# Minibinder mutations against a putative TIM-barrel hydrolase

The target is a bacterial putative TIM-barrel fold metal-dependent hydrolase.

Target sequence: MAFPEAPPIRLILDAHTHCGYTVPYEDLAAEWKLGGIDGGVVFSPVEEIYDRYDPFFTDSQEYALKRRRVHEYLLKSASDTIFPYFFVWNDFPRIPDGFFGIKWHRHADEPVYAYGTPSCDRTIEEICEKRLPIVLEEEFQNTLSFIRKIDGRTIVIIPHLGHLNGGYFKLKKAGVFENQHVWVDTALAAEWEIGDFVSTYGSERIMFGSDYPFGTPSRERRKIDSLFSGTDLKAILGGNLLRLLGNKAENFCRA

Starting binder: MTLYEELKEISEKLNTIRSEKKNELTADKSGLSPEEIEELKEAYEEAQDNYDEVEMIIKNGEEMGMSEEEIKEAIEFYKKRLKKFQ

Backbone model:
């Protein structure tokens, strides 16, 4: 890394937030300030990407426009401490410049990704070629299949310690966390699960997250403060995210 | 005592702590410093979170895939947390 080994000021960074027209940056920034949080990852609210309440949703001009608008919004929010992720959906566009990672998200009762199509495969290959980390929320079996498909070519981040990917203990029993290319975030996870992950796998592949607006950044940070100290605390509260983003974050930190 | 019974005992103690902190937050706080009020809010929120976590294990532990050994480890974790509130 070209950054100083021990930066003079430790950054506290939130690895998991929704931000867009319906969840404005100003509100997120105010919540971060209350929690002593310097910035983090921002990706669109789901409702600005697809109609999550229609399991047969196939797309529309309205949603294509919403997706363009929210991603332009996120790029304008980017800074030395604000890292927009691109929320991929079934339109499978080319990944625009300026994004630091990918949000790949559906709940089991929401519209299904078109796995196995040429467009989906091309998008996955582009993500891997660019080595963009992927925040993956999917049902259990698709989580396993996705991780196998990526095959370690980039980092797959399981949010919420896997609560919405089938459950932390199910993923643990499946050997998912033995894979060094699988990381996690702590957003809305139980303190026991967070503690178990660190005691089992170490502190290097786990990142503080809040899931704002569903979680409260200050309250979620406090879980981490209460469980850890020293090197582990520094890594989880921001050091791991900066290491994950590495070369992509370099220009921001130097500026 | 069964693991389920131990979890219920922990849940009851956490609920008691949570309720006491809630009552203190809704009472007249004119004699407390801003720092004391913030400490009380944090203690309440922590007790609430721990209560919810234990209730989730009681209601959904088997569905979540927890083994008996994992439930025992969770019990020990929350027993330590109960001492923190004392």
């Amino acid at each position: 890394m070209a950054f100083p080994e021990a930066p003079p000021i430790r950054l506290i960074l939130d690895a998991h937030t929704h931000c867009g027209y319906t969840v404005p940056y100003e509100d997120l920034a105010a919540e971060w300030k209350l929690g002593g949080i310097d910035g983090g990852v921002v990706f669109s609210p789901v409702e600005e990407i697809y109609d999550r309440y229609d399991p047969f949703f196939t797309d529309s001009q309205e949603y294509a426009l919403k997706r363009r608008r929210v991603h332009e919004y996120l790029l304008k929010s980017a800074s030395d401490t604000i890292f927009p992720y691109f929320f991929v959906w079934n339109d499978f566009p080319r990944i625009p410049d300026g994004f630091f990672g990918i949000k790949w998200h559906r709940h089991a009762d929401e519209p299904v990704y078109a796995y196995g199509t040429p467009s989906c495969d091309r998008t996955i290959e582009e993500i891997c070629e660019k080595r963009l980390p992927i925040v993956l929320e999917e049902e259990f079996q698709n989580t396993l299949s996705f991780i196998r498909k990526i095959d370690g070519r980039t980092i797959v981040i399981i949010p919420h310690l896997g609560h919405l990917n089938g459950g932390y203990f199910k993923l643990k029993k499946a050997g998912v966390f033995e894979n060094q290319h699988v990381w996690v975030d702590t957003a809305l996870a139980a303190e026991w699960e967070i503690g178990d992950f660190v005691s089992t796998y170490g502190s290097e592949r786990i990142m503080f997250g809040s899931d704002y607006p569903f979680g409260t950044p200050s309250r979620e940070r406090r879980k981490i403060d209460s469980l850890f100290s020293g090197t582990d605390l520094k890594a989880i509260l921001g050091g791991n995210l900066l290491r994950l983003l590495g070369n992509k974050a370099e220009n921001f930190c130097r500026a | 005592m069964t693991l389920y019974e131990e979890l219920k005992e922990i849940s009851e103690k956490l609920n008691t702590i949570r309720s006491e902190k809630k009552n203190e937050l809704t009472a007249d706080k004119s004699g407390l410093s801003p720092e004391e009020i913030e400490e009380l809010k944090e203690a309440y929120e922590e007790a609430q979170d721990n209560y919810d976590e234990v209730e989730m294990i009681i209601k959904n532990g088997e569905e979540m895939g927890m083994s008996e050994e994992e439930i025992k480890e969770a019990i020990e974790f929350y027993k330590k947390r109960l001492k923190k509130f004392q």

All structures and binding changes described here were computed, not measured.

1. Arg81 to Pro was predicted to be strongly unfavorable for binding. In the binder's third helix, Arg81 had formed a salt bridge with target Glu191 and a hydrogen bond to target Ser226. Proline can make neither and tends to distort a helix, which may explain why this design had no reliable docking. The starting binder remained the parent sequence.

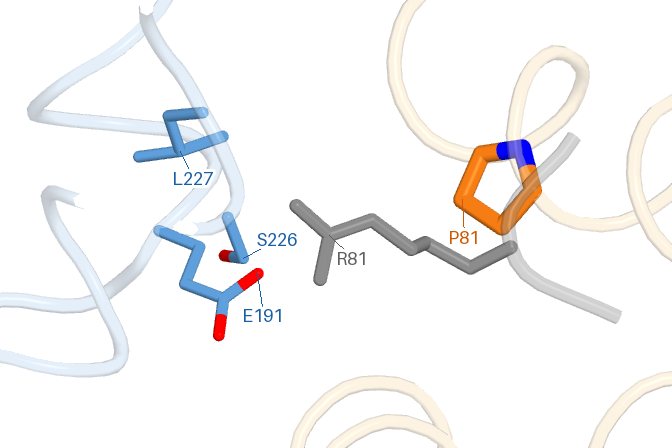
Arg81 to Pro near target Glu191, Ser226 and Leu227, with the old side chain gray, the new one orange and target residues blue. Dashes in these pictures mark polar contacts in a single prediction; a bond that most other predictions lack is treated as absent in the text.

2. Introduced into the binder, Glu46 to Tyr lowered the predicted affinity. Glu46, in the second helix, had sat close to the like charge of target Glu191, so removing the acid might have helped. The complex could not be modelled with confidence, however, perhaps because the aromatic ring was too bulky here. The mutation was dropped.

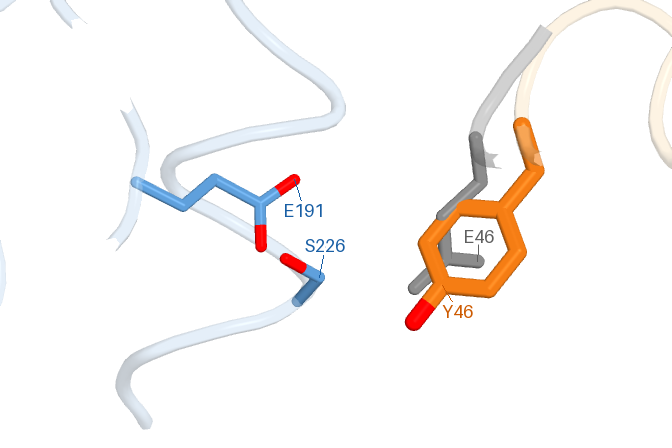
Glu46 to Tyr, shown with target Glu191 and Ser226.

3. What Glu45 to Pro did was reduce predicted binding, and it too was dropped. The glutamate had lain against target Arg219 and paired with target Arg222. No dependable binding mode emerged with proline, which removed the charge and probably disturbed the second helix as well.

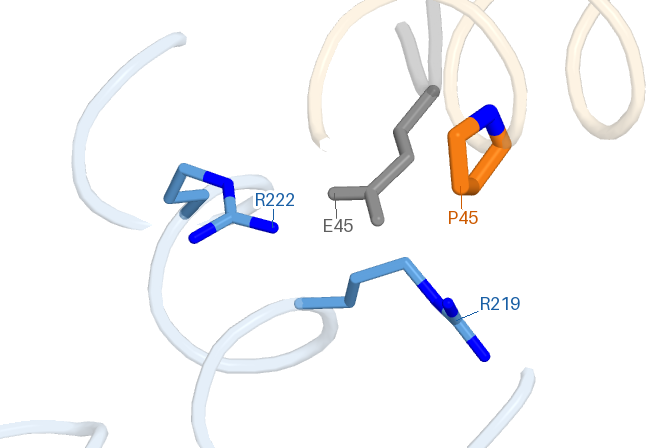
Glu45 to Pro, shown with target Arg219 and Arg222.

4. Predicted binding with Glu42 to Asn improved. In the second helix, Glu42 had rested against target Arg222 without forming a salt bridge. Asparagine kept that packing and added a hydrogen bond to the arginine, suggesting that a shorter, neutral amide was better placed than the acid. This design became the parent sequence.

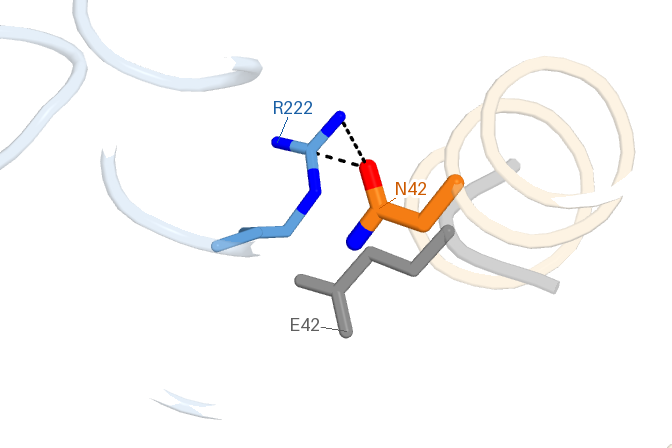
Asn replacing Glu42, shown with target Arg222.

5. Carrying Asp49 to Glu, the binder was predicted to bind worse than the parent sequence. Asp49, in the second helix, had made a salt bridge with target Arg219. The longer glutamate kept it and also paired with and packed against target Lys223, but came close to the target's acidic Glu220. That repulsion may have outweighed the gains, and aspartate was retained.

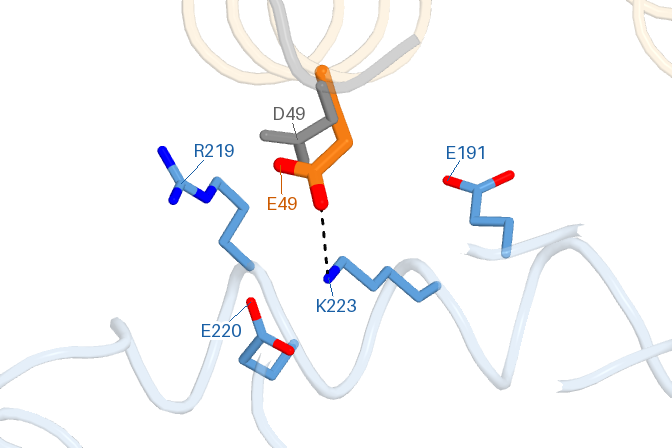
Asp49 to Glu among target Glu191, Arg219, Glu220 and Lys223.

6. Glu46 to Ser was favorable for predicted binding. Serine made no persistent contact with the target, but the like-charge pairing with target Glu191 was gone, and binder Asn50, one turn along, gained a hydrogen bond to that glutamate. Taken with the tyrosine result, this suggested that the position was best left both uncharged and small. Ser46 joined Asn42 in the parent sequence.

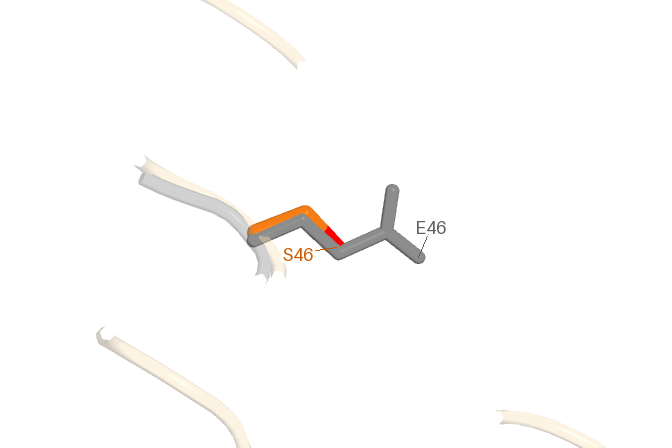
Glu46 to Ser, with no target residue near enough to be drawn.

7. Introduced together, Glu53 to Ala, Glu70 to Met and Arg81 to Glu severely compromised the predicted affinity. Glu53, in the second helix, had packed on target Ala190 and Glu191 and hydrogen-bonded to the latter's backbone. Glu70, in the third, had touched target Phe169 and paired with target Lys172. The variant had no trustworthy docking and was discarded. Swapping Arg81 for an acid opposite target Glu191 was a plausible cause, but this design could not separate the three mutations.

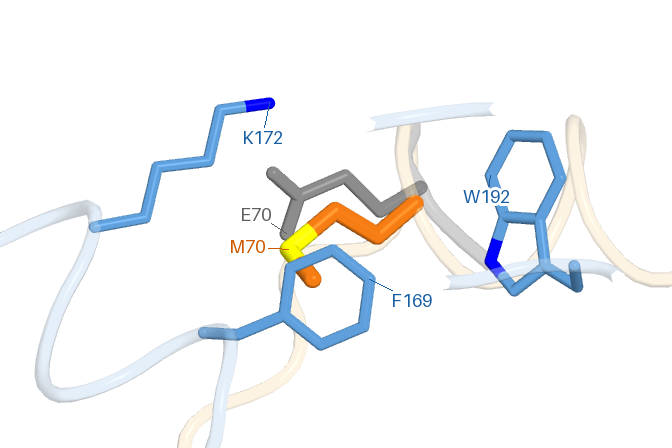
Glu70 to Met near target Phe169, Lys172 and Trp192, with the variant laid onto the earlier design's pose.

8. The effect of Met66 to Gln was to reduce predicted binding sharply. From the loop between the second and third helices, Met66 had packed against target Phe169. Glutamine lay against target Trp192 instead, and the backbone of binder Gly65 lost its hydrogen bond to target Lys173. The nonpolar methionine seemed to hold this loop in place in a way the polar amide could not, so it stayed.

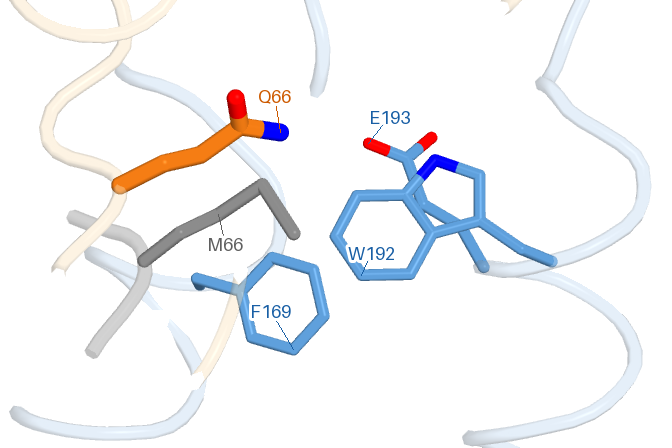
Met66 to Gln, shown with target Phe169, Trp192 and Glu193.

9. Predicted binding with Glu45 to Ser, Met64 to Ala and Arg81 to Lys worsened greatly. Ser45 only grazed target Arg219 and lost the salt bridge to target Arg222. Ala64, at the end of the second helix, preserved the main-chain hydrogen bond with target Lys170. Lys81 still paired with target Glu191 but no longer bonded to target Ser226. Either lost interaction could have mattered, as could the missing methionine side chain, and none of the mutations was kept.

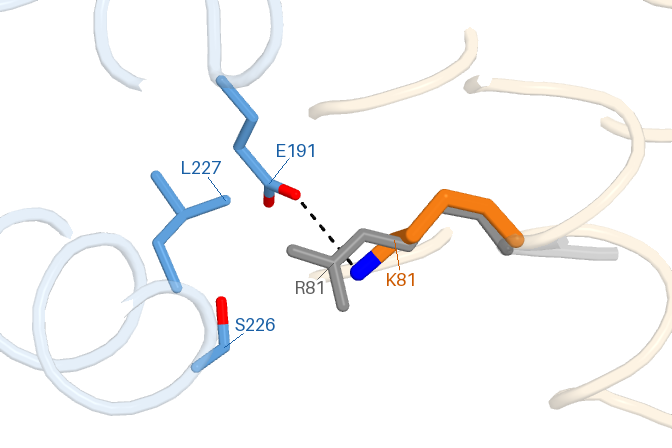
Arg81 to Lys, shown with target Glu191, Ser226 and Leu227.

10. With Glu45 to Tyr, the binder was expected to bind less well than the parent sequence. Tyrosine still packed on target Arg219 but could not form the salt bridge to target Arg222. That arginine paired with binder Asp49 instead and lost its hydrogen bond and packing with binder Asn42. Glu45, which was retained, had apparently helped position Arg222 for its neighbor.

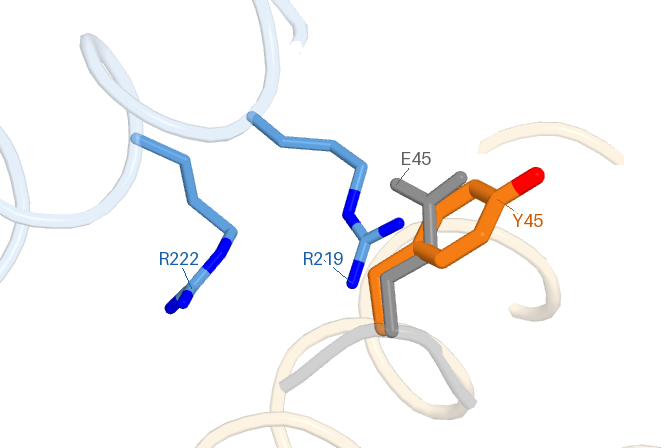
Glu45 to Tyr, shown with target Arg219 and Arg222.

11. Ala74 to Asn was highly unfavorable for predicted binding and was not adopted. In the third helix, the methyl group of Ala74 had sat against target Trp192, which binder Glu73, Phe77 and Tyr78 also touched. With asparagine the docking became uncertain, probably because a larger, polar group did not fit against the indole ring.

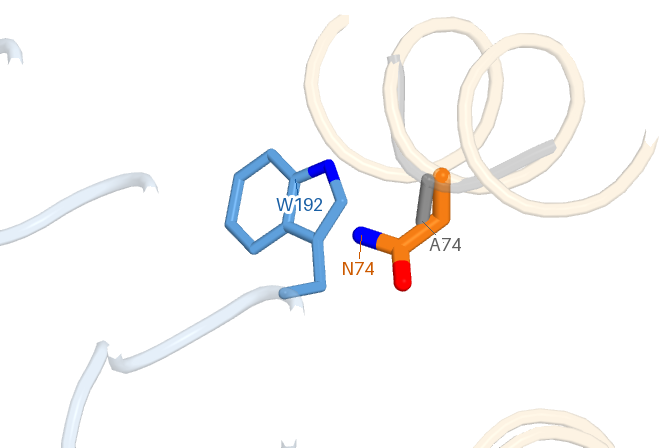
Ala74 to Asn beside target Trp192.

12. In combination, Asp49 to Gln, Gly65 to Asn and Glu73 to Tyr gave a much lower predicted affinity. The first removed the charge that paired with target Arg219. The second altered the loop glycine whose backbone bonded to target Lys173, and the third put a bulky ring where glutamate had met target Trp192. No convincing complex was obtained, the loss could not be assigned to any one mutation, and the parent sequence stood.

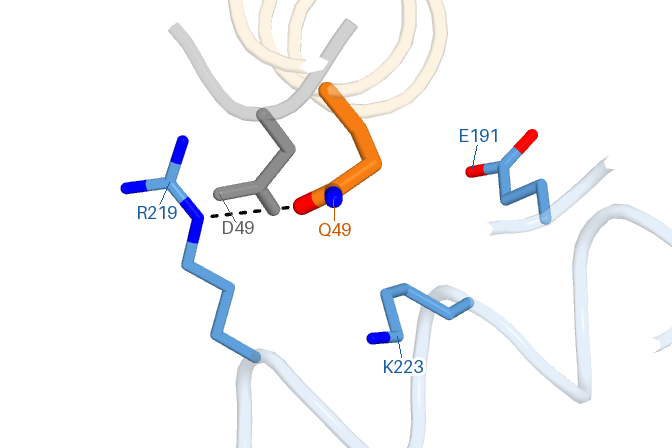
Asp49 to Gln, shown with target Glu191, Arg219 and Lys223.

13. What Glu53 to Gly did was leave predicted binding about as it was. Glycine gave up the packing on target Ala190 and Glu191 and the hydrogen bond to the Glu191 backbone, and only brushed Ala190. It also removed a negative charge from beside Glu191, so the losses and the relief may have cancelled. The parent sequence kept Glu53.

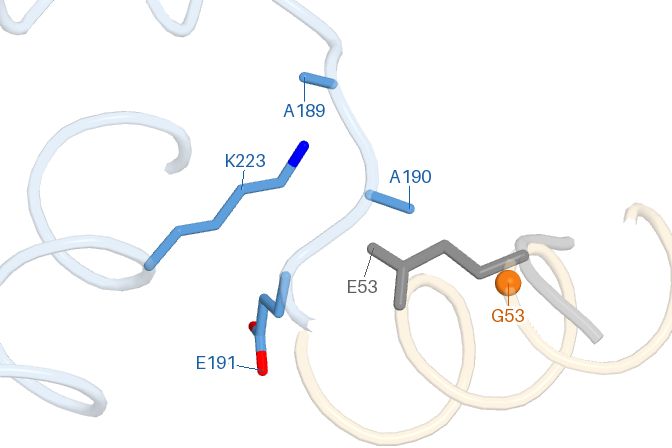
Glu53 to Gly near target Ala189, Ala190, Glu191 and Lys223.

14. Modelled binding with Ala74 to Asp worsened markedly, and alanine was again retained. As with asparagine, the close contact with target Trp192 gave way to an unreliable docking. Since the neutral amide had also fared badly, size and polarity were a likelier explanation than charge alone.

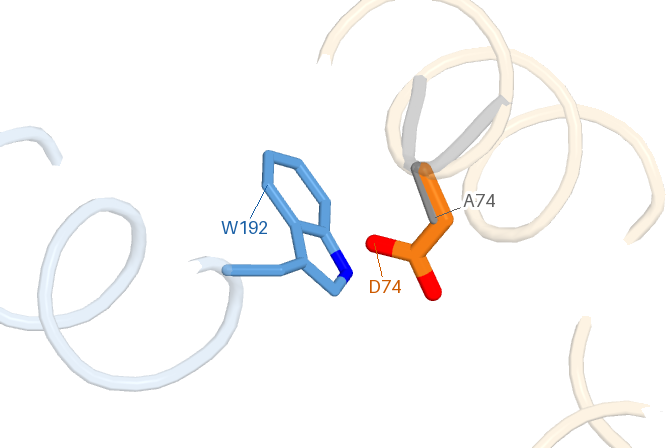
Ala74 to Asp beside target Trp192, with the variant laid onto the earlier design's pose.

15. Carrying Gln48 to Asp, Glu62 to Pro and Glu70 to Asp, the binder was predicted to bind better than the parent sequence. In the second helix, Gln48 had scarcely reached target Arg219, whereas Asp48 formed a salt bridge with it. Asp70 stayed against target Phe169 and switched its salt bridge from target Lys172 to Lys173. Position 62, late in the second helix, had no lasting target contact as either residue. The new charge pairs offered a reasonable explanation, though no mutation was tested alone. All three entered the parent sequence.

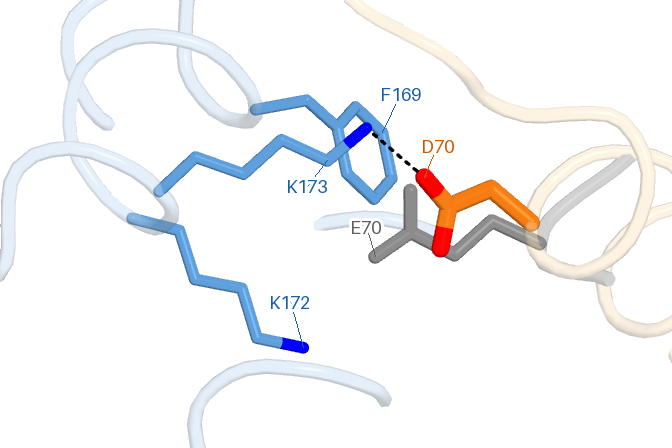
Glu70 to Asp, shown with target Phe169, Lys172 and Lys173.

16. Glu6 to Gln, Asn50 to Leu and Lys59 to Glu were together about neutral for predicted binding. Positions 6 and 59, in the first and second helices, made no stable target contact before or after. Leu50 traded the hydrogen bond to target Glu191 for packing against it, while binder Asp49 no longer lay close to that like charge. These effects may have balanced, and the mutations were not carried forward.

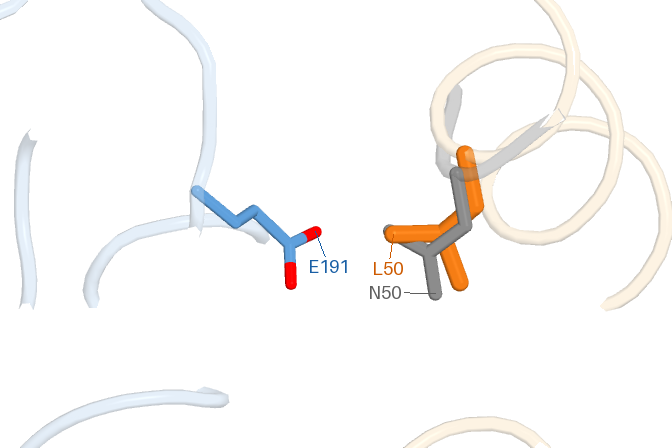
Asn50 to Leu beside target Glu191.

17. Introduced into the binder, Glu73 to Lys left the predicted affinity essentially unchanged. Lysine still packed on target Trp192 and ended the like-charge encounter with target Asp196, but formed no salt bridge to it. The packing, which either long side chain could supply, may have mattered more than the charge. Glu73 remained.

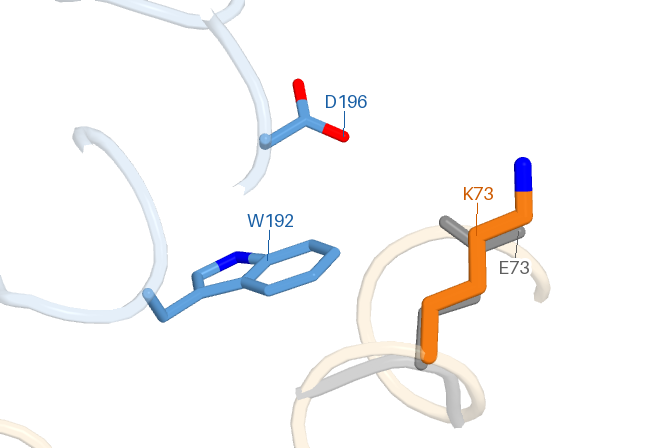
Glu73 to Lys, shown with target Trp192 and Asp196.

The best overall was design 15, which combined Glu42 to Asn, Glu46 to Ser, Gln48 to Asp, Glu62 to Pro and Glu70 to Asp. Its interface was modelled with confidence, and it was predicted to bind far better than the starting binder.

Final binder: MTLYEELKEISEKLNTIRSEKKNELTADKSGLSPEEIEELKNAYESADDNYDEVEMIIKNGPEMGMSEEDIKEAIEFYKKRLKKFQ

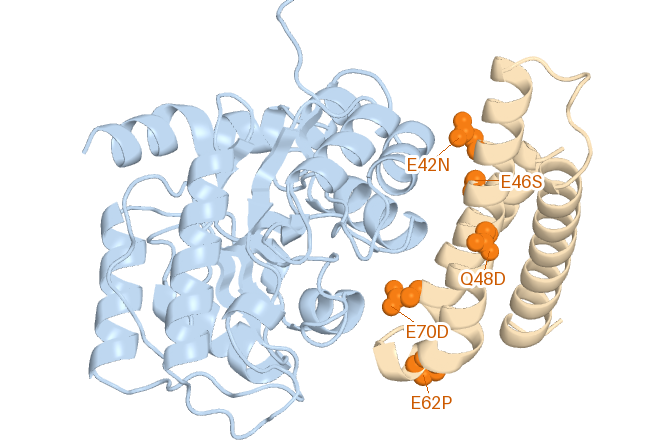
The whole final complex, with the target pale blue, the binder pale orange and side chains that differ from the start as orange spheres.

On the target's aromatic surface, the predictions favor close nonpolar packing: binder Met66 against Phe169, and a small Ala74, with Phe77 and Tyr78, against Trp192. Polar replacements at 66 and 74 were very costly, although the two aromatic binder positions were never varied. Nearby, the Gly65 backbone and Asp70 both engaged target Lys173.

Facing target Arg219 and Arg222, the predictions favor acids at binder positions 45, 48 and 49, with 49 short enough to avoid target Glu220, and a neutral asparagine at 42. In the final model, Asp48 and Asp49 made the salt bridges to Arg219, while Asn42 and Glu45 contributed only packing.

Around target Glu191, they favor a small, uncharged residue at binder position 46 and an arginine at 81, which also reached target Ser226. Every design that replaced Arg81 fared much worse. Positions 50, 53 and 73 appeared more tolerant. The changes to avoid are bulk at 45 or 46, proline at the helical contact positions 45 and 81, and larger polar groups at 74.